Q: What is the target?

A: It is the helicase ATP-binding domain of human SMARCAL1 (SWI/SNF-related matrix-associated actin-dependent regulator of chromatin subfamily A-like protein 1).

Q: The target sequence is: NFAIAKGGRLLLADDMGLGKTIQAICIAAFYRKEWPLLVVVPSSVRFTWEQAFLRWLPSLSPDCINVVVTGKDRLTAGLINIVSFDLLSKLEKQLKTPFKVVIIDESHFLKNSRTARCRAAMPVLKVAKRVILLSGTPAMSRPAELYTQIIAVKPT

The starting design, a 68-residue minibinder, is: DRVKSPQMLVQPFEEDGKSYFDIFRLERTSSGEERYYHYILREEGDKLVQVSDVNSLPEEVFYAILAQ

Predicted structure:
């Protein structure tokens, strides 16, 4: 659909507004045949993302969206599965069945490779076919400050 | 219709067995003027090395590349 979706592995950094969410949803929808979709976001915005999917993909039934709220929930219960970074770490064992399409909101949370968040997320990103990373932090002038996030969109 | 570029977009590509990254930047001056840049990084070991000059692009060329 959009040229920026070539290959489906990319990092979008923008400190101005909600355009990244719409763009991520559109890119992920271009790869709809490869869903189920995993969306990893800060806990406080899980339901905001649910509403964004319903708004921008109006043909979706609300029953297709699984918002994971406890460590007992299944990551694969829906067509679209929305989970927090912290719950992803707790549900690590369920990630043996890989997701092909993954969105990570606030990808700067992955900056430190030693955190539980990064340890849980990076294997998911390495096996996924499509990876859409979103950062609200303005792009820094030096690539080293973004190394982990840039490498996360590399194939394999 | 046309999708406005984020401040930075990173897209990977491979060539001759090596990993590269296209970096597209949109910068806004204090007066609101928009400027468009592109450059290329290559993965070398555990670091990223800039392997092209930073290219200043006309707006239409920048968005044409993104639209392709």

Where do they meet?

A: The binder's first strand pairs with the target strand running from Arg9 to Asp14. Its other strands cover a target helix bearing Pro143, Tyr147, Ile150 and Ile151, and reach Lys154 in the following loop. All structures and outcomes here are computational predictions, judged at the interface rather than measured.

Q: On the binder's strands, Pro6 grazes target Ala13 and Asp14, Val10 pairs with target Leu11 and touches Ile150, and Arg25 skims the target's Met140 loop. If the design acquires Pro6Tyr + Val10Tyr + Arg25Met, which way does binding move?

A: Probably nowhere; the prediction stays flat. The binder shifts, with Tyr6 pairing with target Ala13 in place of Met8, and Tyr10 with target Arg9. Gains and losses seem to cancel. The start remains the parent sequence, the best design so far, on which the next candidate is built.

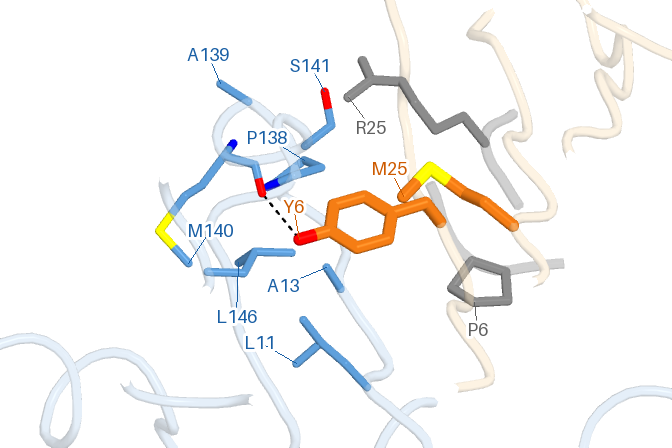
Pro6Tyr + Arg25Met near target Leu11, Ala13 and Met140, with old side chains gray, new ones orange and target residues blue. Each close-up shows one of several predicted models, with close polar atoms joined by dashes; a bond that most other predictions lack is treated as absent in the text.

Q: Binder Val3, Ser5 and Ala67, in a loop, the first strand and the helix respectively, have no steady target contact. Is Val3Leu + Ser5Tyr + Ala67Val better, worse or the same?

A: Worse, by prediction. This candidate has no reliable placement on the target, so contacts cannot explain the loss.

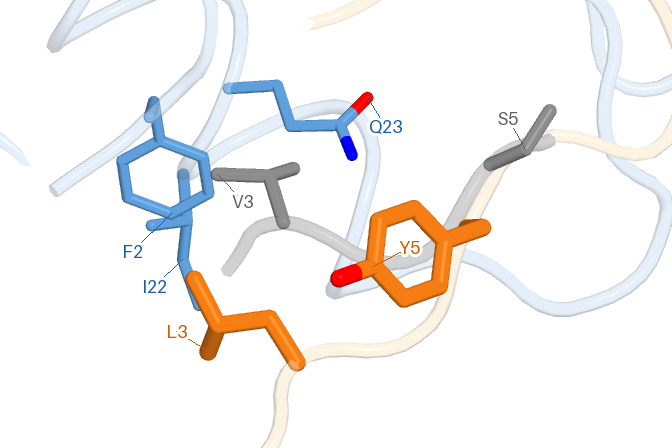
Val3Leu + Ser5Tyr near target Phe2, Ile22 and Gln23, with the old binder overlaid on the new pose.

Q: Ile65, in the binder's helix, also lacks a lasting contact. What happens to affinity with Ile65Lys?

A: Predicted affinity rises sharply, and this becomes the parent sequence. Lys65 makes no steady contact either, though binder Pro12 now touches target Lys154. That hardly explains so large a gain; perhaps a polar residue suits this helix position better.

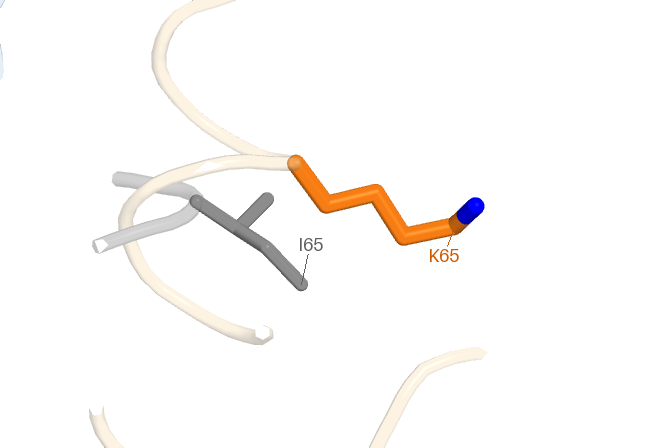
Ile65Lys, with no target residue close enough to draw.

Q: Binder Pro6 now rests against target Asp15 and Ala139, and Gln7 against target Asp14, while second-strand Ile23 has no steady partner. Your verdict on Pro6Ala + Gln7Met + Ile23Phe: tighter, looser or the same?

A: Tighter in the model, and all three carry forward. Ala6 forms backbone hydrogen bonds with target Asp15, Met7 nestles among target Phe2, Leu12, Asp14 and Leu18, and Phe23 reaches target Ile150. Replacing proline frees a backbone NH, and the other two add hydrophobic contact. Each plausibly helps, but their contributions cannot be separated.

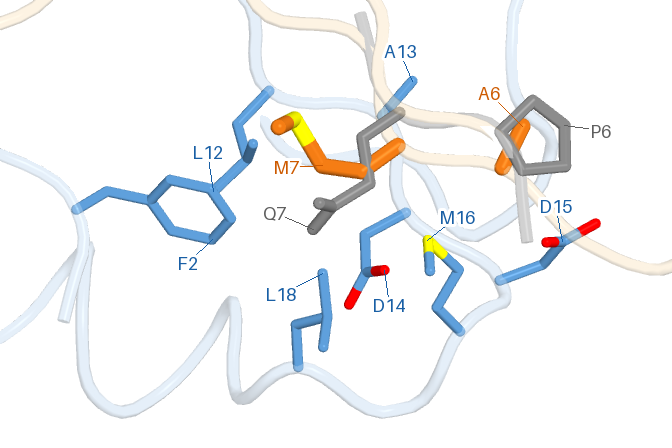
Pro6Ala + Gln7Met beside target Phe2, Leu12, Asp14, Asp15 and Leu18.

Q: Binder Ala6 bonds to target Asp15, Gln11 brushes target Lys6 and its neighbors, and Ser19 touches target Lys154. Where would Ala6Val + Gln11Arg + Ser19Asp take binding?

A: Probably downward, though the prediction is uncertain. Val6 keeps the backbone bonds and Asp19 adds a salt bridge to target Lys154, but binder Met7 loses target Phe2 and binder Leu9 loses target Leu12. Those losses may outweigh the gains.

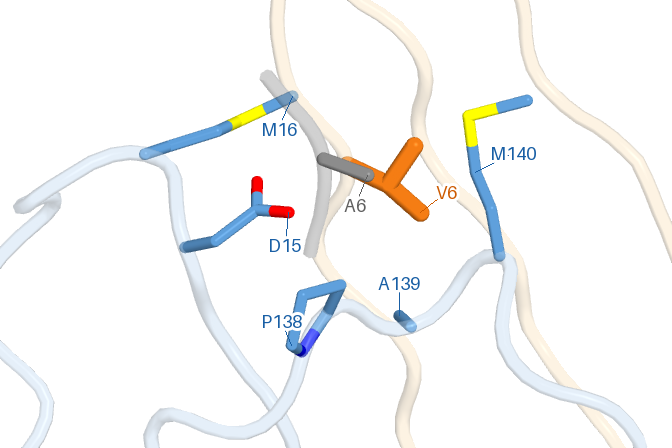
Ala6Val beside target Asp15, Ala139 and Met140.

Q: Tyr63, on the binder's helix, leans on target Phe2. Is Tyr63Phe better, worse or the same as the parent sequence?

A: About the same, as computed. Phe63 has no steady contact, and binder Met7 also lets go of target Phe2, while binder Leu48 gains target Pro143. The tyrosine's hydroxyl appears dispensable, but the mutation is not kept.

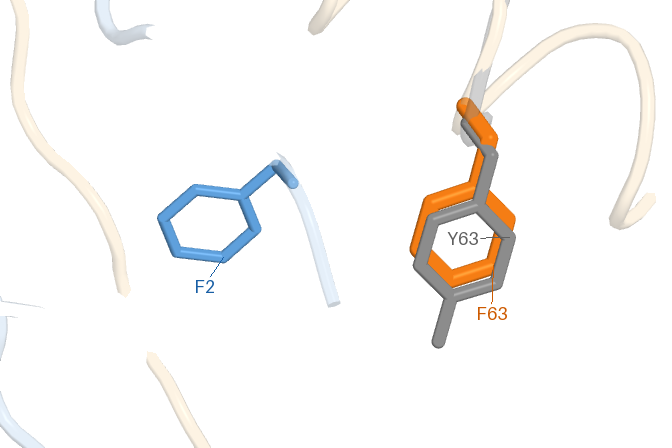
Tyr63Phe beside target Phe2.

Q: Binder Met8 pairs through its backbone with target Ala13. What does Met8Leu do to affinity?

A: Predicted affinity holds steady, so the parent sequence stays. Leu8 retains the bond and touches target Ala139. Either hydrophobic side chain seems compatible with the strand pairing.

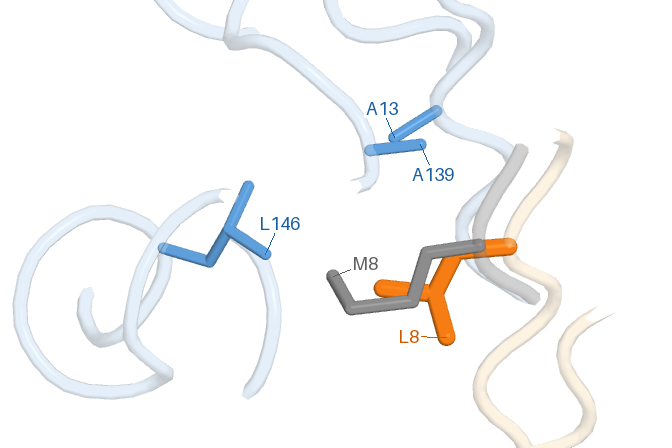
Met8Leu among target Ala13, Ala139 and Leu146.

Q: Binder Ala6, Ser19 and Tyr63 contact target Asp15, Lys154 and Phe2, respectively. Is Ala6Met + Ser19Gln + Tyr63Ile tighter, looser or the same?

A: The same by prediction, and it is not kept. The binder sits differently: Met6 bonds to the backbone of target Ser135, Ile63 meets target Gly7, Gly8 and Leu11, and Gln19 has no steady partner. One arrangement apparently replaces a comparable one.

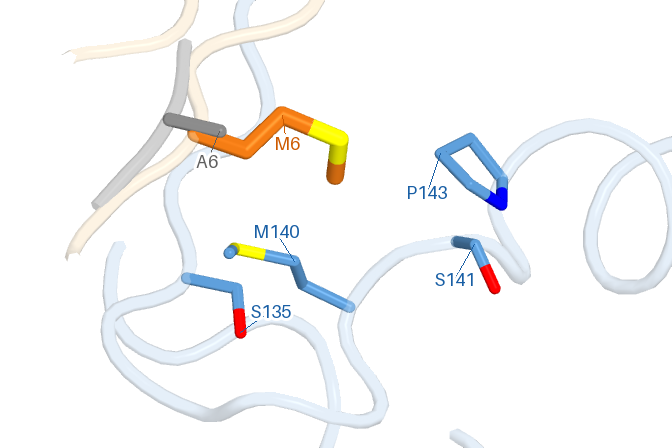
Ala6Met near target Ser135, Met140 and Pro143, with the old binder overlaid on the new pose.

Q: Binder Ala6 pairs with target Asp15, Leu9 lies against target Leu10 and Leu12, and loop residue Asp46 grazes target Tyr147. Which way would Ala6Ser + Leu9Ile + Asp46Asn move binding?

A: It is expected to stay flat, leaving the parent sequence unchanged. Ser6 keeps the backbone bonds, Ile9 adds target Phe2, and Asn46 still only grazes its neighbor. These conservative swaps seem to preserve what matters.

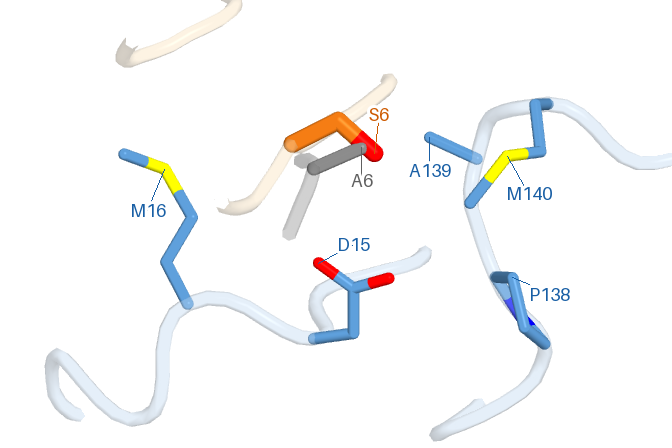
Ala6Ser beside target Asp15, Met16 and Pro138.

Q: And Leu9Ile alone, at that contact with target Leu10 and Leu12: better, worse or the same?

A: The same in the model, so Leu9 stays. Ile9 touches target Phe2 and Leu12, while binder Met7 loses that phenylalanine. Hydrophobic contact seems merely redistributed.

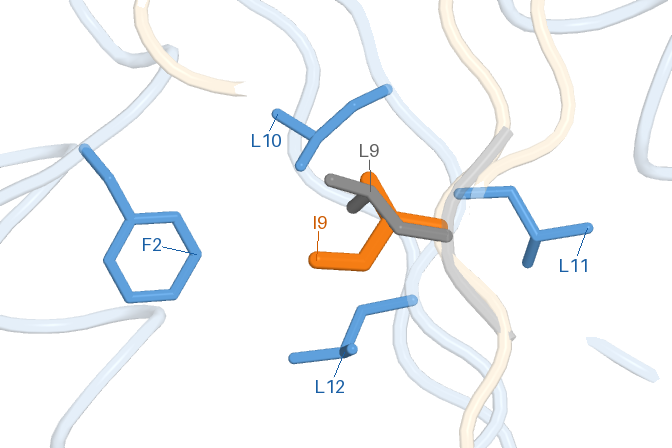
Leu9Ile among target Phe2, Leu10 and Leu12.

Q: Binder Ala6 and Leu9 hold target Asp15, Leu10 and Leu12, while fourth-strand Lys47 skims target Tyr147. What happens to affinity with Ala6Asp + Leu9Met + Lys47Trp?

A: Predicted affinity falls steeply, and no dependable binding arrangement emerges. Asp6 might be repelled by target Asp14 and Asp15, but any of the three mutations could be responsible.

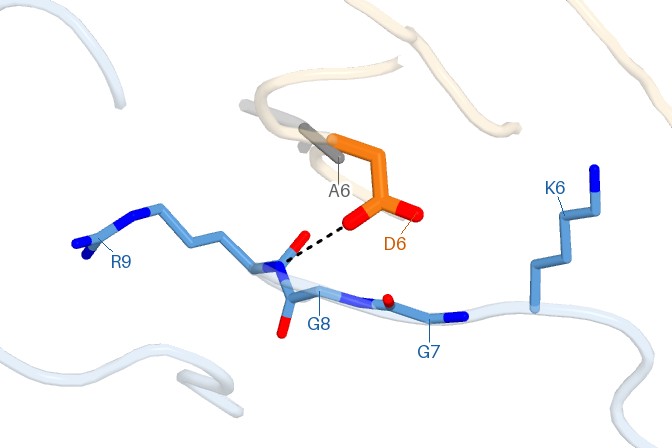
Ala6Asp near target Lys6 through Arg9, with the old binder overlaid on the new pose.

Q: Binder Ala6 and Leu9 have those same partners, and Phe23 covers target Ile150. What is the verdict on Ala6Arg + Leu9Trp + Phe23Glu?

A: Far looser, as modelled. Arg6 gains a salt bridge to target Asp15 and Trp9 retains both target leucines, but Glu23 makes no steady contact, and binder Met7 loses target Phe2 and Leu12. A charge probably suits the patch around target Ile150 poorly, and tryptophan may crowd Met7, though neither effect is isolated.

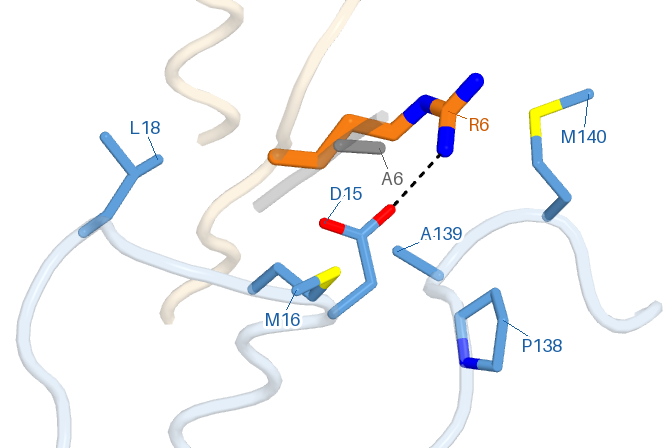
Ala6Arg beside target Asp15, Met16 and Met140.

Q: Pro12, in the binder's first strand, tucks against target Arg9, Val153, Lys154 and Pro155. Where would Pro12Val send binding?

A: Far downward, the prediction says. Val12 keeps three partners but loses target Arg9. Binder Leu9, Val10 and Phe21 also lose target Leu10, Ile150 and Lys154, respectively. Proline's rigid ring probably holds the strand in a shape that seats these other residues.

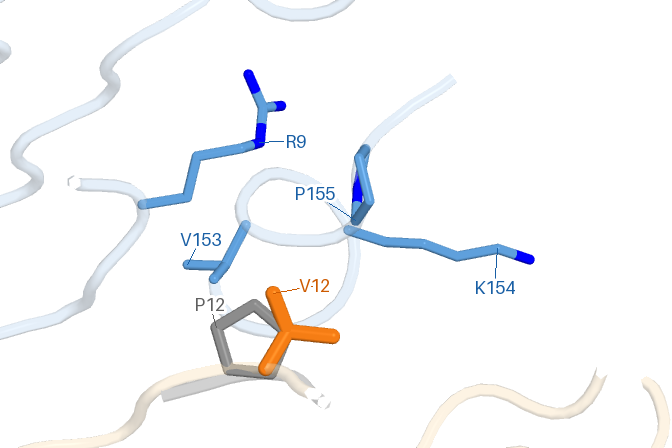
Pro12Val among target Arg9, Val153, Lys154 and Pro155.

Q: On the binder's third and fourth strands, Glu43 touches target Ile151 and forms a salt bridge with Lys154, while Leu48 meets target Tyr147 and Ile150. Ala67 has no steady partner. Is Glu43Trp + Leu48Trp + Ala67Ile better, worse or the same?

A: Much worse, by prediction. The binder reorients, with both tryptophans against target Lys154 and Ile67 against target Ala5 and Phe30. The salt bridge disappears, and the large rings may not fit the original seat on the target helix.

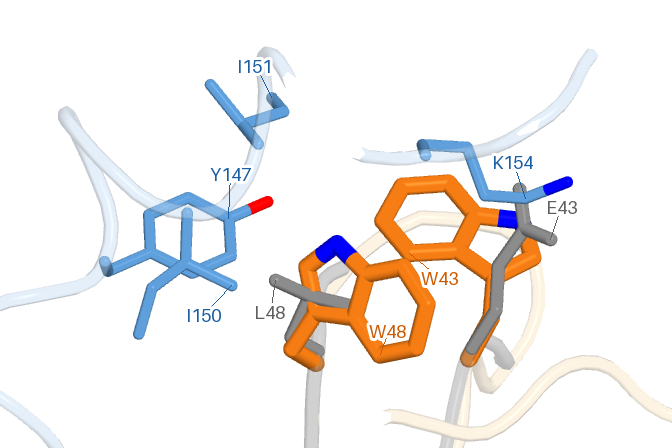
Glu43Trp + Leu48Trp near target Tyr147, Ile150, Ile151 and Lys154, with the old binder overlaid on the new pose.

Q: Binder Met8 pairs with target Ala13, Leu9 touches target Leu10 and Leu12, and Gln11 only brushes the region around target Lys6. How does affinity respond to Met8Leu + Leu9Ile + Gln11Ala?

A: Computed affinity rises, making this the parent sequence. Leu8 adds target Ala139, Ile9 adds target Phe2, and Ala11 settles against target Lys6. That lysine also gains a salt bridge with binder Asp22 and contact with binder Phe24. The first two mutations are neutral individually, so the smaller Ala11 may be making room for the lysine, although the gain could require the combination.

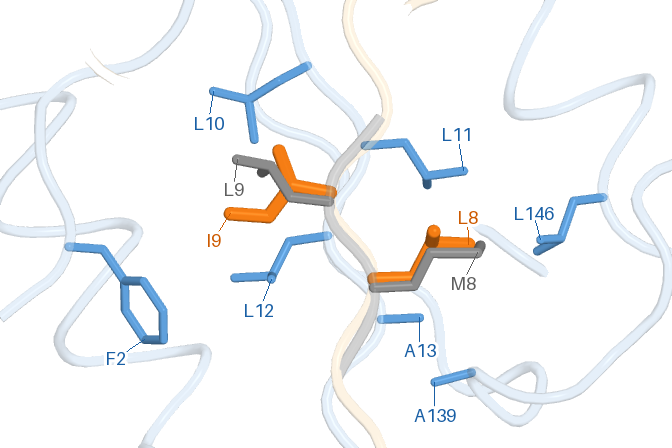
Met8Leu + Leu9Ile among target Phe2, Leu10, Leu12, Ala13 and Ala139.

Q: Binder Lys65 now makes a backbone hydrogen bond to target Lys6. Is Lys65Asn tighter, looser or the same?

A: The same in the model, so Lys65 stays. Asn65 only grazes target Lys6, while binder Arg25 gains contacts with target Ala139 and Met140. This suggests that the earlier gain at position 65 owes more to removing isoleucine than to adding a charge.

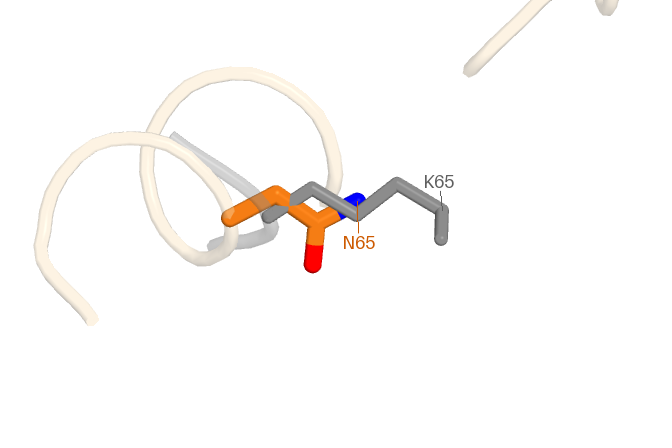
Lys65Asn, with no target residue near enough to show.

Q: Which design comes out best overall?

A: The one carrying Pro6Ala + Gln7Met + Met8Leu + Leu9Ile + Gln11Ala + Ile23Phe + Ile65Lys. It is predicted to bind far better than the start, with a confidently modelled interface.

Its sequence is: DRVKSAMLIVAPFEEDGKSYFDFFRLERTSSGEERYYHYILREEGDKLVQVSDVNSLPEEVFYAKLAQ

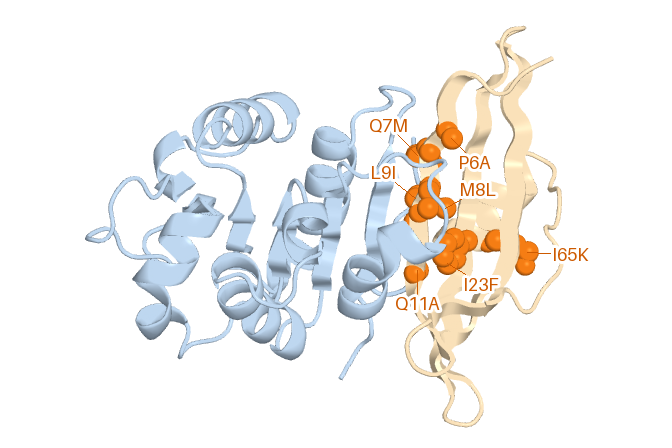
The final complex, with the target pale blue, the binder pale orange and side chains that differ from the start as orange spheres.

Q: What does this target want from a binder?

A: The predictions favor a strand whose positions 6, 8 and 10 pair with the backbone of target Asp15, Ala13 and Leu11. Hydrophobic side chains at binder positions 7 and 9 cover target Phe2 and Leu12, and proline at 12 appears important. A small residue at 11, with Asp22 and Phe24 nearby, accommodates target Lys6.

Against the target helix, they favor the binder's aromatic Phe21 and Phe23 and aliphatic Leu41 and Leu48, with Glu43 pairing with target Lys154. Binder position 65 does well with a polar residue.

They argue against valine at 12 and isoleucine at 65. Acidic residues at 6 or 23 and tryptophans at 9, 43, 47 or 48 also warrant caution, although each appears only alongside other mutations. An extra salt bridge does not appear to compensate for disturbed hydrophobic packing.